Student: How does a small protein grip a surface where exposed aromatic rings, which favor burial, lie beside lysines, which favor water or polar partners?

Tutor: That is the problem posed by this target, a cold-shock domain (CSD) protein from Mucoromycota. Every structure and outcome we discuss is a computational prediction, not a measurement.

Student: The target sequence is: MTTSTSTTGPIRKLGHVKFFNSTKGYGFIIPTEPLVETIIGQPSIEVFVHHSAILGGGFKSLAEGEMVEYDLIQGPKGMQAANVSGPEGKPVRGDPNAHRPYHHYRYQRYI

The starting design, a 77-residue helical minibinder, is: DSEEEFREIIIDILEDILEEYDDEEIRKRLRRWIRKLRSGEDEDLVSSEFWSLVMRYAASKGSDEALNKLLRYLARN

Folding the sequences together gives this model.
Amino acid sequence: MTTSTSTTGPIRKLGHVKFFNSTKGYGFIIPTEPLVETIIGQPSIEVFVHHSAILGGGFKSLAEGEMVEYDLIQGPKGMQAANVSGPEGKPVRGDPNAHRPYHHYRYQRYI
Amino acid sequence: DSEEEFREIIIDILEDILEEYDDEEIRKRLRRWIRKLRSGEDEDLVSSEFWSLVMRYAASKGSDEALNKLLRYLARN
């Protein structure tokens, strides 16, 4: 008996958020099914996610432990998540305590 | 511009390390790297190995083991 029903459709992965730093705009997803790429010598069991990859508008964040769906893509520096949504394409839940970052004002320190 | 975004993420992580670390020699080296990354003049500074070391540090939430590996890379490059 085989489970060949997954031979079609887009490559969407399911995982849960290990953590997401909403101030810095990045975090990591732990895939529900292991997607280890052996050629990159243990590329990791965690998938990098940037806030710009989160689908939807407004301030983008993820809650620790939140279930997400995403595309696993090969970025210029390694594997990362793209088109991140909640399961079944629902909006991500997000972190209700997240705030807009002021990071661009850090530049005032080095002048 | 995805390359600029990756550069900014690395800078932010290095700045966090800089603020947590008291060792003056390490701090000077971190500032040197941050300055080089901000200039944007050398795309090769953000190699796959460098990115991987920074990301492992971040994924471990700042473990000493991952930090030491990153700092050794910065010292050699």

Where do they meet?

Tutor: The binder's helices 1 and 3 and nearby loops face the target's strand residues F19, Y26, F28, F48 and H50, flanked by its loop lysines K24 and K77. Mutations always refer to the binder, and each mutant is built on and compared with the running best.

Student: What do D44N and S52Q do?

Tutor: They are predicted to be beneficial, and both are carried forward. Loop position 44 makes no steady target contact before or after. In helix 3, the longer Q52 gains a hydrogen bond to the target's K77 backbone, while binder D16 loses its salt bridge to target R106. The new bond may explain the gain, but neither mutation is isolated.

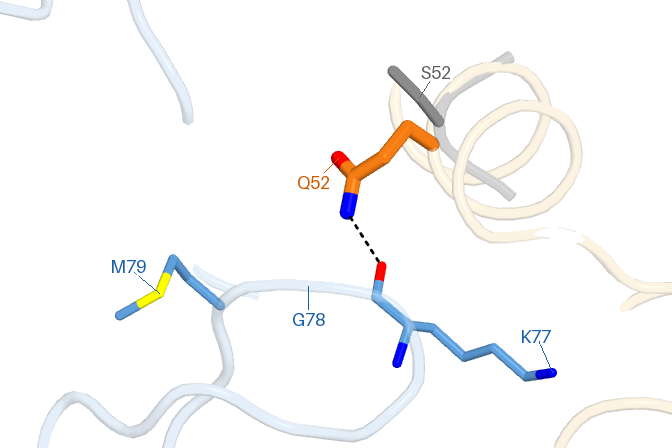
S52Q near target K77, G78 and M79, with the old side chain gray, the new one orange and target residues blue, as in all close-ups. Here and below, any dashes link polar atoms that lie close in one sampled model; the text counts only contacts that most of the models share.

Student: And M55G with K61M?

Tutor: They are predicted to be severely damaging, leaving no reliable binding arrangement. M55 in helix 3 lies against target F28 and F48, and K61 in the following loop against target F19. Glycine removes that side chain at 55 and weakens helices, a plausible cause.

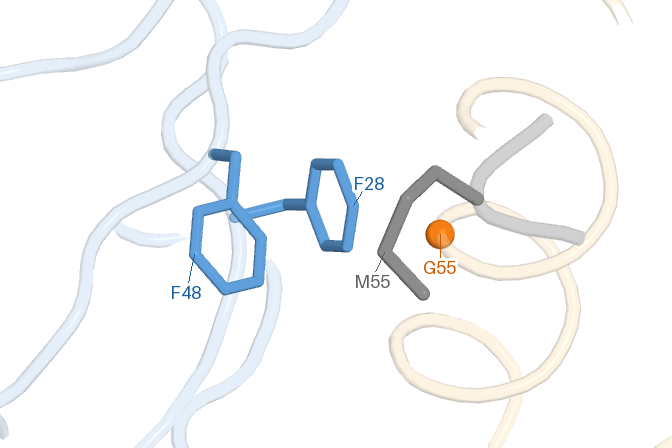
M55G with target F28 and F48.

Student: What about D1P?

Tutor: It is expected to enhance affinity greatly and joins the running best. The terminal aspartate has no steady partner, whereas proline rests against target H50. Its rigid, nonpolar ring probably suits the histidine ring.

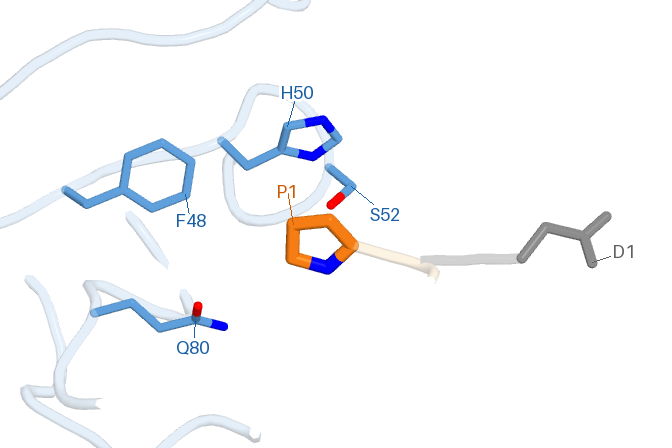
D1P near target F48, H50, S52 and Q80, with the old binder laid onto the new pose.

Student: S48A?

Tutor: It is predicted to be neutral, so serine stays. Either side chain in helix 3 contacts target K77, suggesting that the hydroxyl adds little.

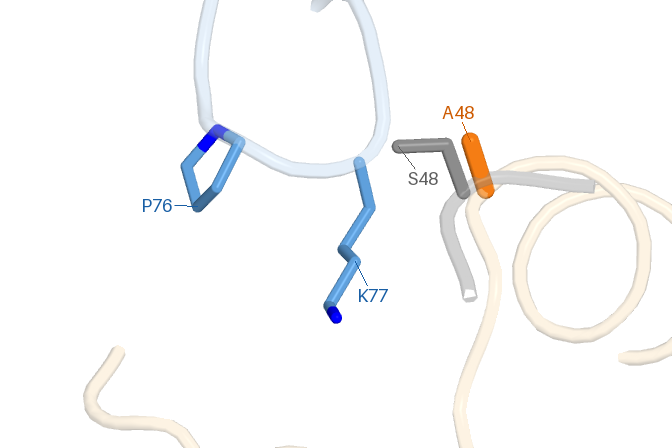
S48A with target P76 and K77.

Student: How does M55W fare?

Tutor: It is expected to reduce affinity sharply. Tryptophan still meets target F28 and F48, but binder F6 loses contact with target P76. The bulky, rigid ring may fit less well than flexible methionine.

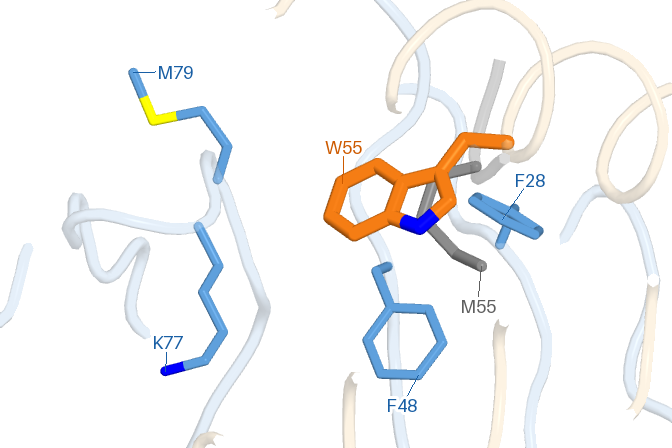
M55W among target F28, F48, K77 and M79.

Student: S48W together with K61G?

Tutor: The pair is predicted to be deleterious. W48 keeps contact with target K77 and hydrogen-bonds to its backbone, and binder E5 gains contact with target H50. However, G61 gives up target F19, a loss that may outweigh those additions.

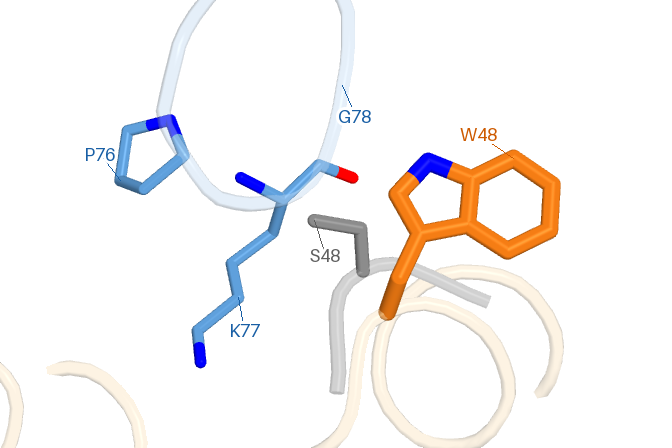
S48W beside target P76, K77 and G78.

Student: What happens with F6Y and D12L in helix 1?

Tutor: They are predicted to be advantageous and enter the running best. Y6 keeps the ring against target P76 and K77 and adds a hydrogen bond to target Q80. L12 gives up a salt bridge to target K24 but still touches it, presumably along its carbon chain. Binder A58 also gains contact with target Y26. Either mutation could be responsible.

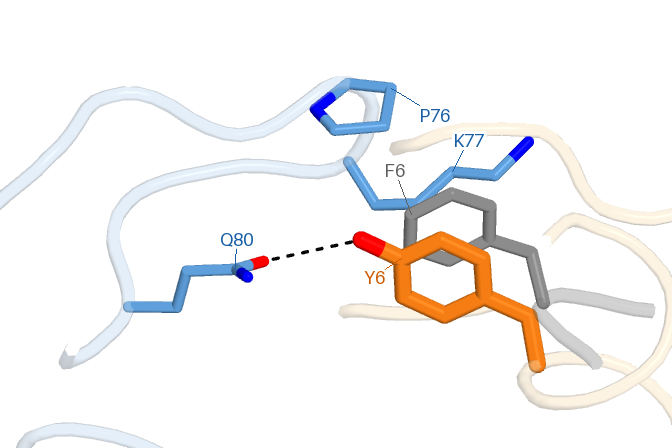
F6Y with target P76, K77 and Q80.

Student: And E8R with S48A?

Tutor: This mutant is predicted to be highly damaging, with no dependable pose. E8 in helix 1 has no steady target contact, and S48A alone, on an earlier design, preserves contact with target K77. The contacts do not explain this result.

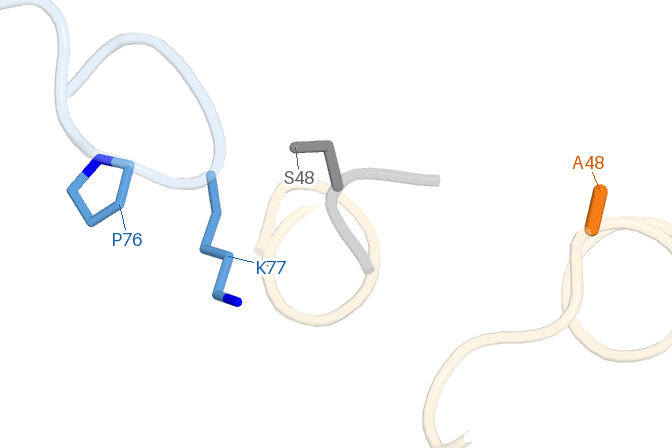
S48A near target P76 and K77, with the mutant laid onto the earlier design's pose.

Student: E5D and I13V?

Tutor: They are predicted to be tolerated, without a gain, and are not kept. Both shorten side chains in helix 1. D5 still meets target H50, while V13 only grazes target Y26, so some trimming seems acceptable.

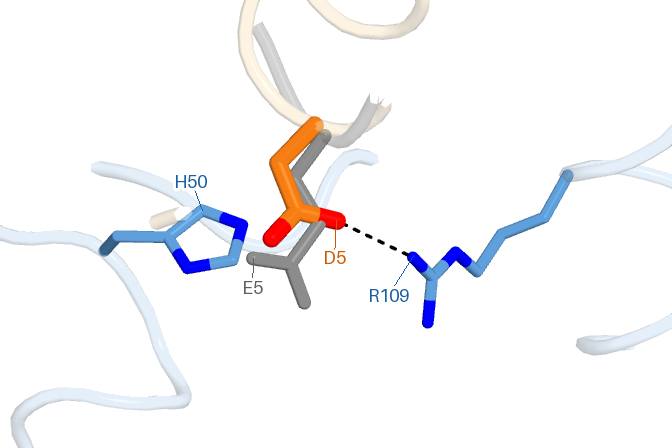
E5D with target H50 and R109.

Student: What about E8R with R56N?

Tutor: The predicted effect is neutral, leaving the running best unchanged. R8 just brushes target K24, and position 56 in helix 3 has no steady target contact either way. Binder A58 loses contact with target F28, at no evident net cost.

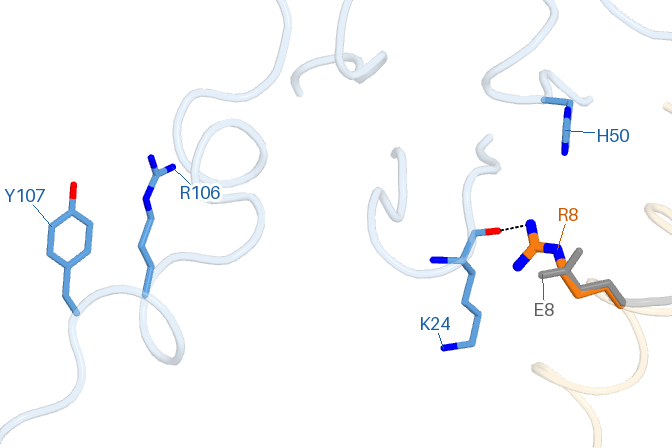
E8R near target K24, H50, R106 and Y107.

Student: E3I and V46I?

Tutor: Expect a large reduction in affinity. In helix 1, E3 forms a salt bridge with target K77, which I3 scarcely reaches. Loop residue I46 retains valine's packing and backbone hydrogen bond to that lysine, and binder I9 gains contact with target H50. The lost charge pair is the likelier cause.

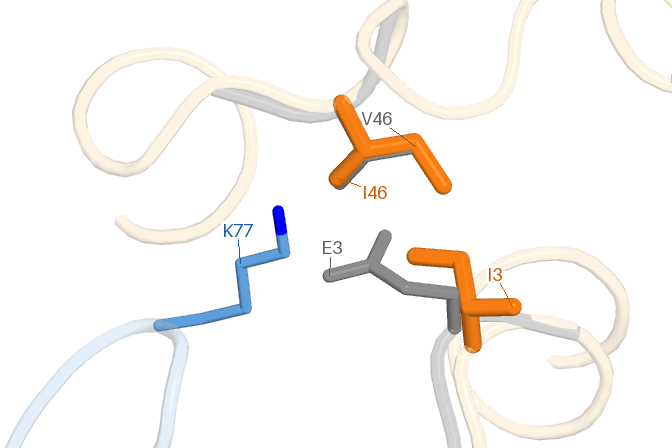
V46I and E3I around target K77.

Student: How about E5K with I9L?

Tutor: They are predicted to be strongly deleterious. K5 keeps contact with target H50 and hydrogen-bonds to target S52, while position 9 in helix 1 switches from target Y26 to F48. Binder D16 gains packing against target K24, but P1 leaves target H50, which may be the costly change.

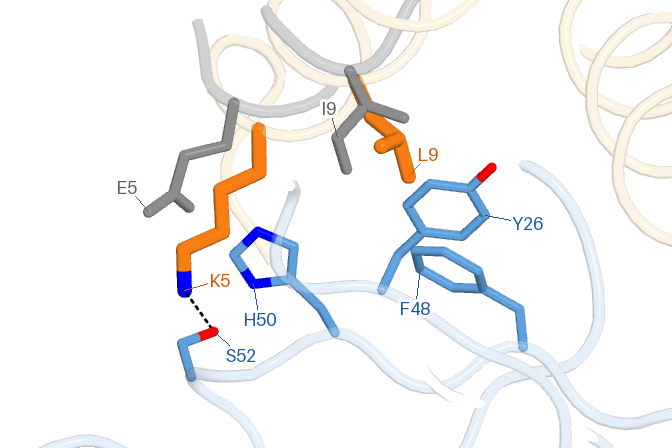
I9L and E5K with target Y26, F48, H50 and S52.

Student: I9Y and L12F?

Tutor: Severe damage is predicted, with no convincing placement of the binder. I9 and L12 fit against target Y26 and K24 respectively, and two aromatic replacements may crowd this face of helix 1.

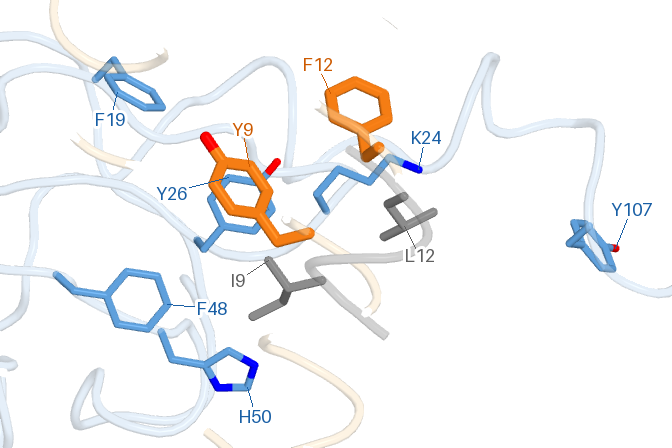
I9Y and L12F near target F19, K24, Y26, F48, H50 and Y107.

Student: What do P1N and K61G do?

Tutor: They are expected to reduce affinity substantially. N1 loses target H50, G61 loses target F19, and the binder shifts, bringing its I9 against target H50. The two lost contacts plausibly help hold it in position.

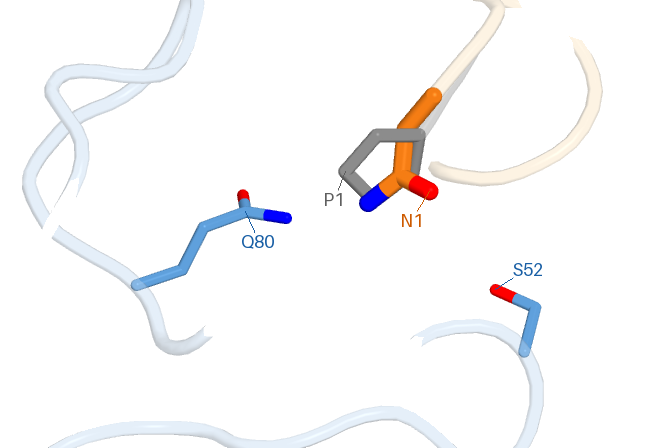
P1N near target S52 and Q80, with the old binder laid onto the new pose.

Student: I11N with M55L?

Tutor: This pair is predicted to be deleterious. Position 11 in helix 1 makes no steady target contact either way. L55 still meets target F28 and F48, and binder I9 gains target H50. The contacts offer no clear explanation, though branched leucine might fit less well, or asparagine might destabilize the helix.

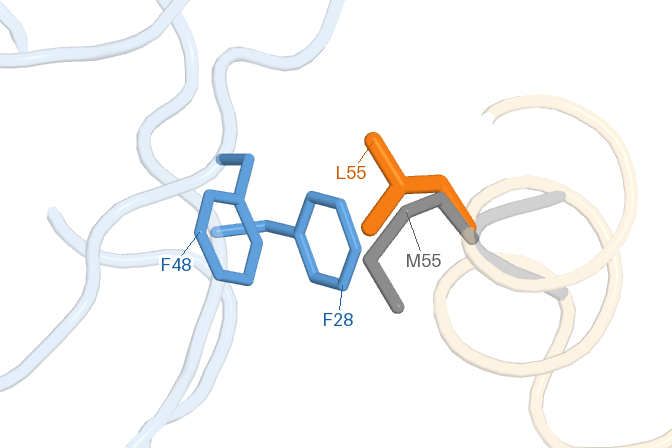
M55L with target F28 and F48.

Student: And S48W with A58F?

Tutor: The prediction is heavily damaging, and no trustworthy complex emerges. S48 touches target K77, while A58 in helix 3 sits against target Y26 and F28. There may be no room for a ring at 58, although W48 could contribute too.

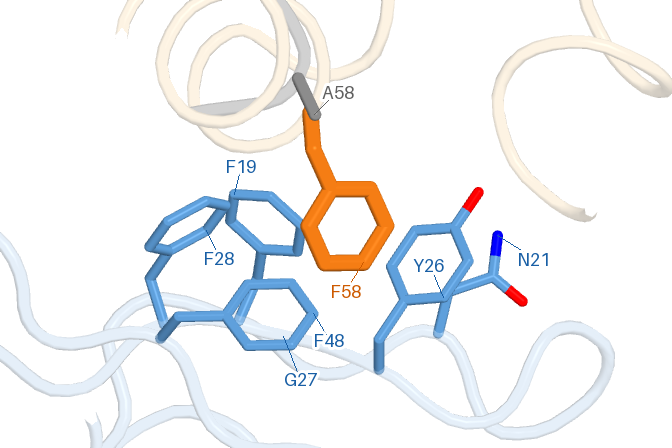
A58F among target F19, N21, Y26, G27, F28 and F48.

Student: E5Y and W51K?

Tutor: They are predicted to be very deleterious, leaving the binding mode unresolved. E5 contacts target H50, and W51 in helix 3 contacts target F48 and K77. Lysine removes a broad ring and would put positive charge near K77, a likely problem, though Y5 may share the blame.

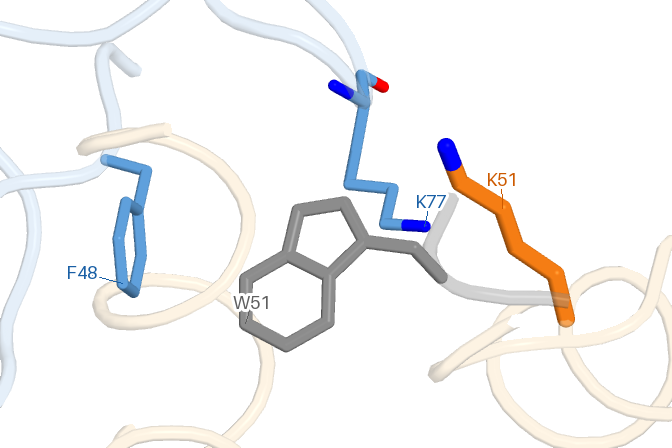
W51K near target F48 and K77, with the mutant laid onto the earlier design's pose.

Student: What of I13T and A58I?

Tutor: They are expected to reduce affinity. The more polar T13 hardly reaches target Y26, I58 still meets target Y26 and F28, and binder L12 loses target K24. Valine is tolerated at 13 with similarly faint contact, so polarity there or bulk at 58 may matter more.

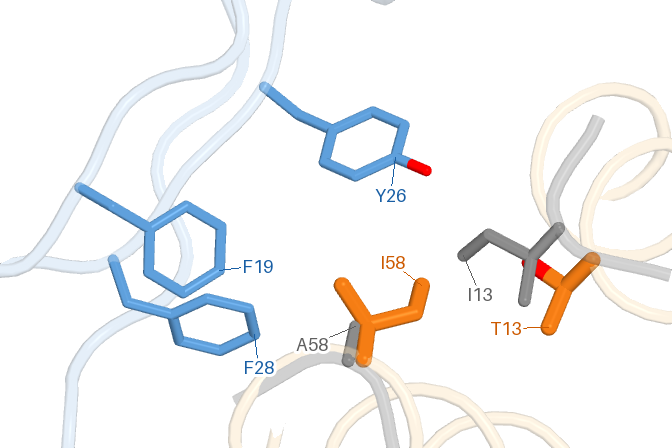
A58I and I13T with target F19, Y26 and F28.

Student: And E8R alone?

Tutor: It is predicted to be neutral and is not kept. Arginine only skims target T23 and K24, where glutamate has no steady contact. Since E8R and S48A each look harmless separately, their poor joint result remains unexplained.

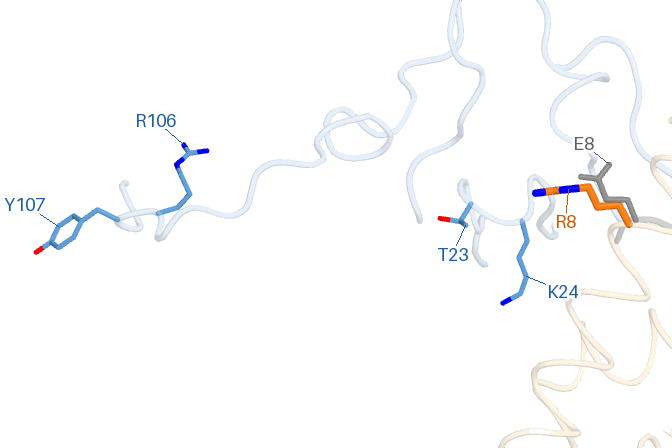
E8R near target T23, K24, R106 and Y107.

Student: Which design comes out best overall?

Tutor: The one carrying D1P, F6Y, D12L, D44N and S52Q. Its interface is modelled with confidence, and it is expected to bind far better than the start.

Its sequence is: PSEEEYREIIILILEDILEEYDDEEIRKRLRRWIRKLRSGEDENLVSSEFWQLVMRYAASKGSDEALNKLLRYLARN

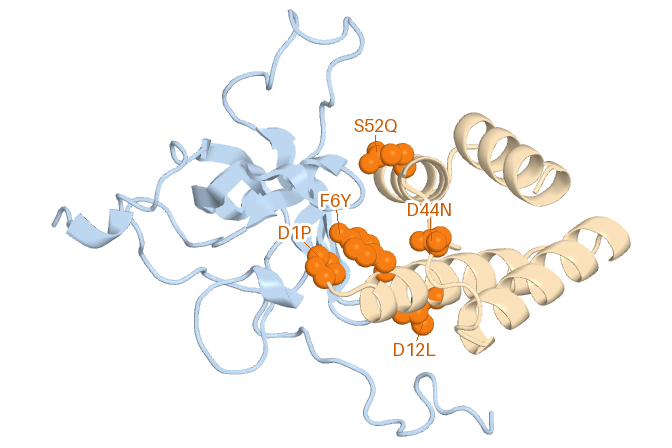
The final complex, with the target pale blue, the binder pale orange and side chains that differ from the start as orange spheres.

Student: So what does this target want from a binder?

Tutor: The predictions favor closely fitted, largely nonpolar side chains over the target's rings. That means proline at binder position 1 against H50, isoleucines at 9 and 13 against Y26, tryptophan at 51 against F48, methionine at 55 across F28 and F48, and a small alanine at 58 against Y26 and F28. The binder's K61 covers target F19, and its A59 backbone hydrogen-bonds to target K18.

Around target K77, they favor both packing and polar partners. The binder supplies E3 for a salt bridge, Q52 and the V46 backbone for hydrogen bonds, and Y6, which also bonds to target Q80. Target K24 is met by the binder's L12 and acidic D16.

They disfavor tryptophan at 55 most directly. Paired mutations also argue against bulk at 9, 48 and 58, lysine at 51, glycine at 55 or 61, and losing the acid at 3 or the proline at 1, although the individual costs remain uncertain.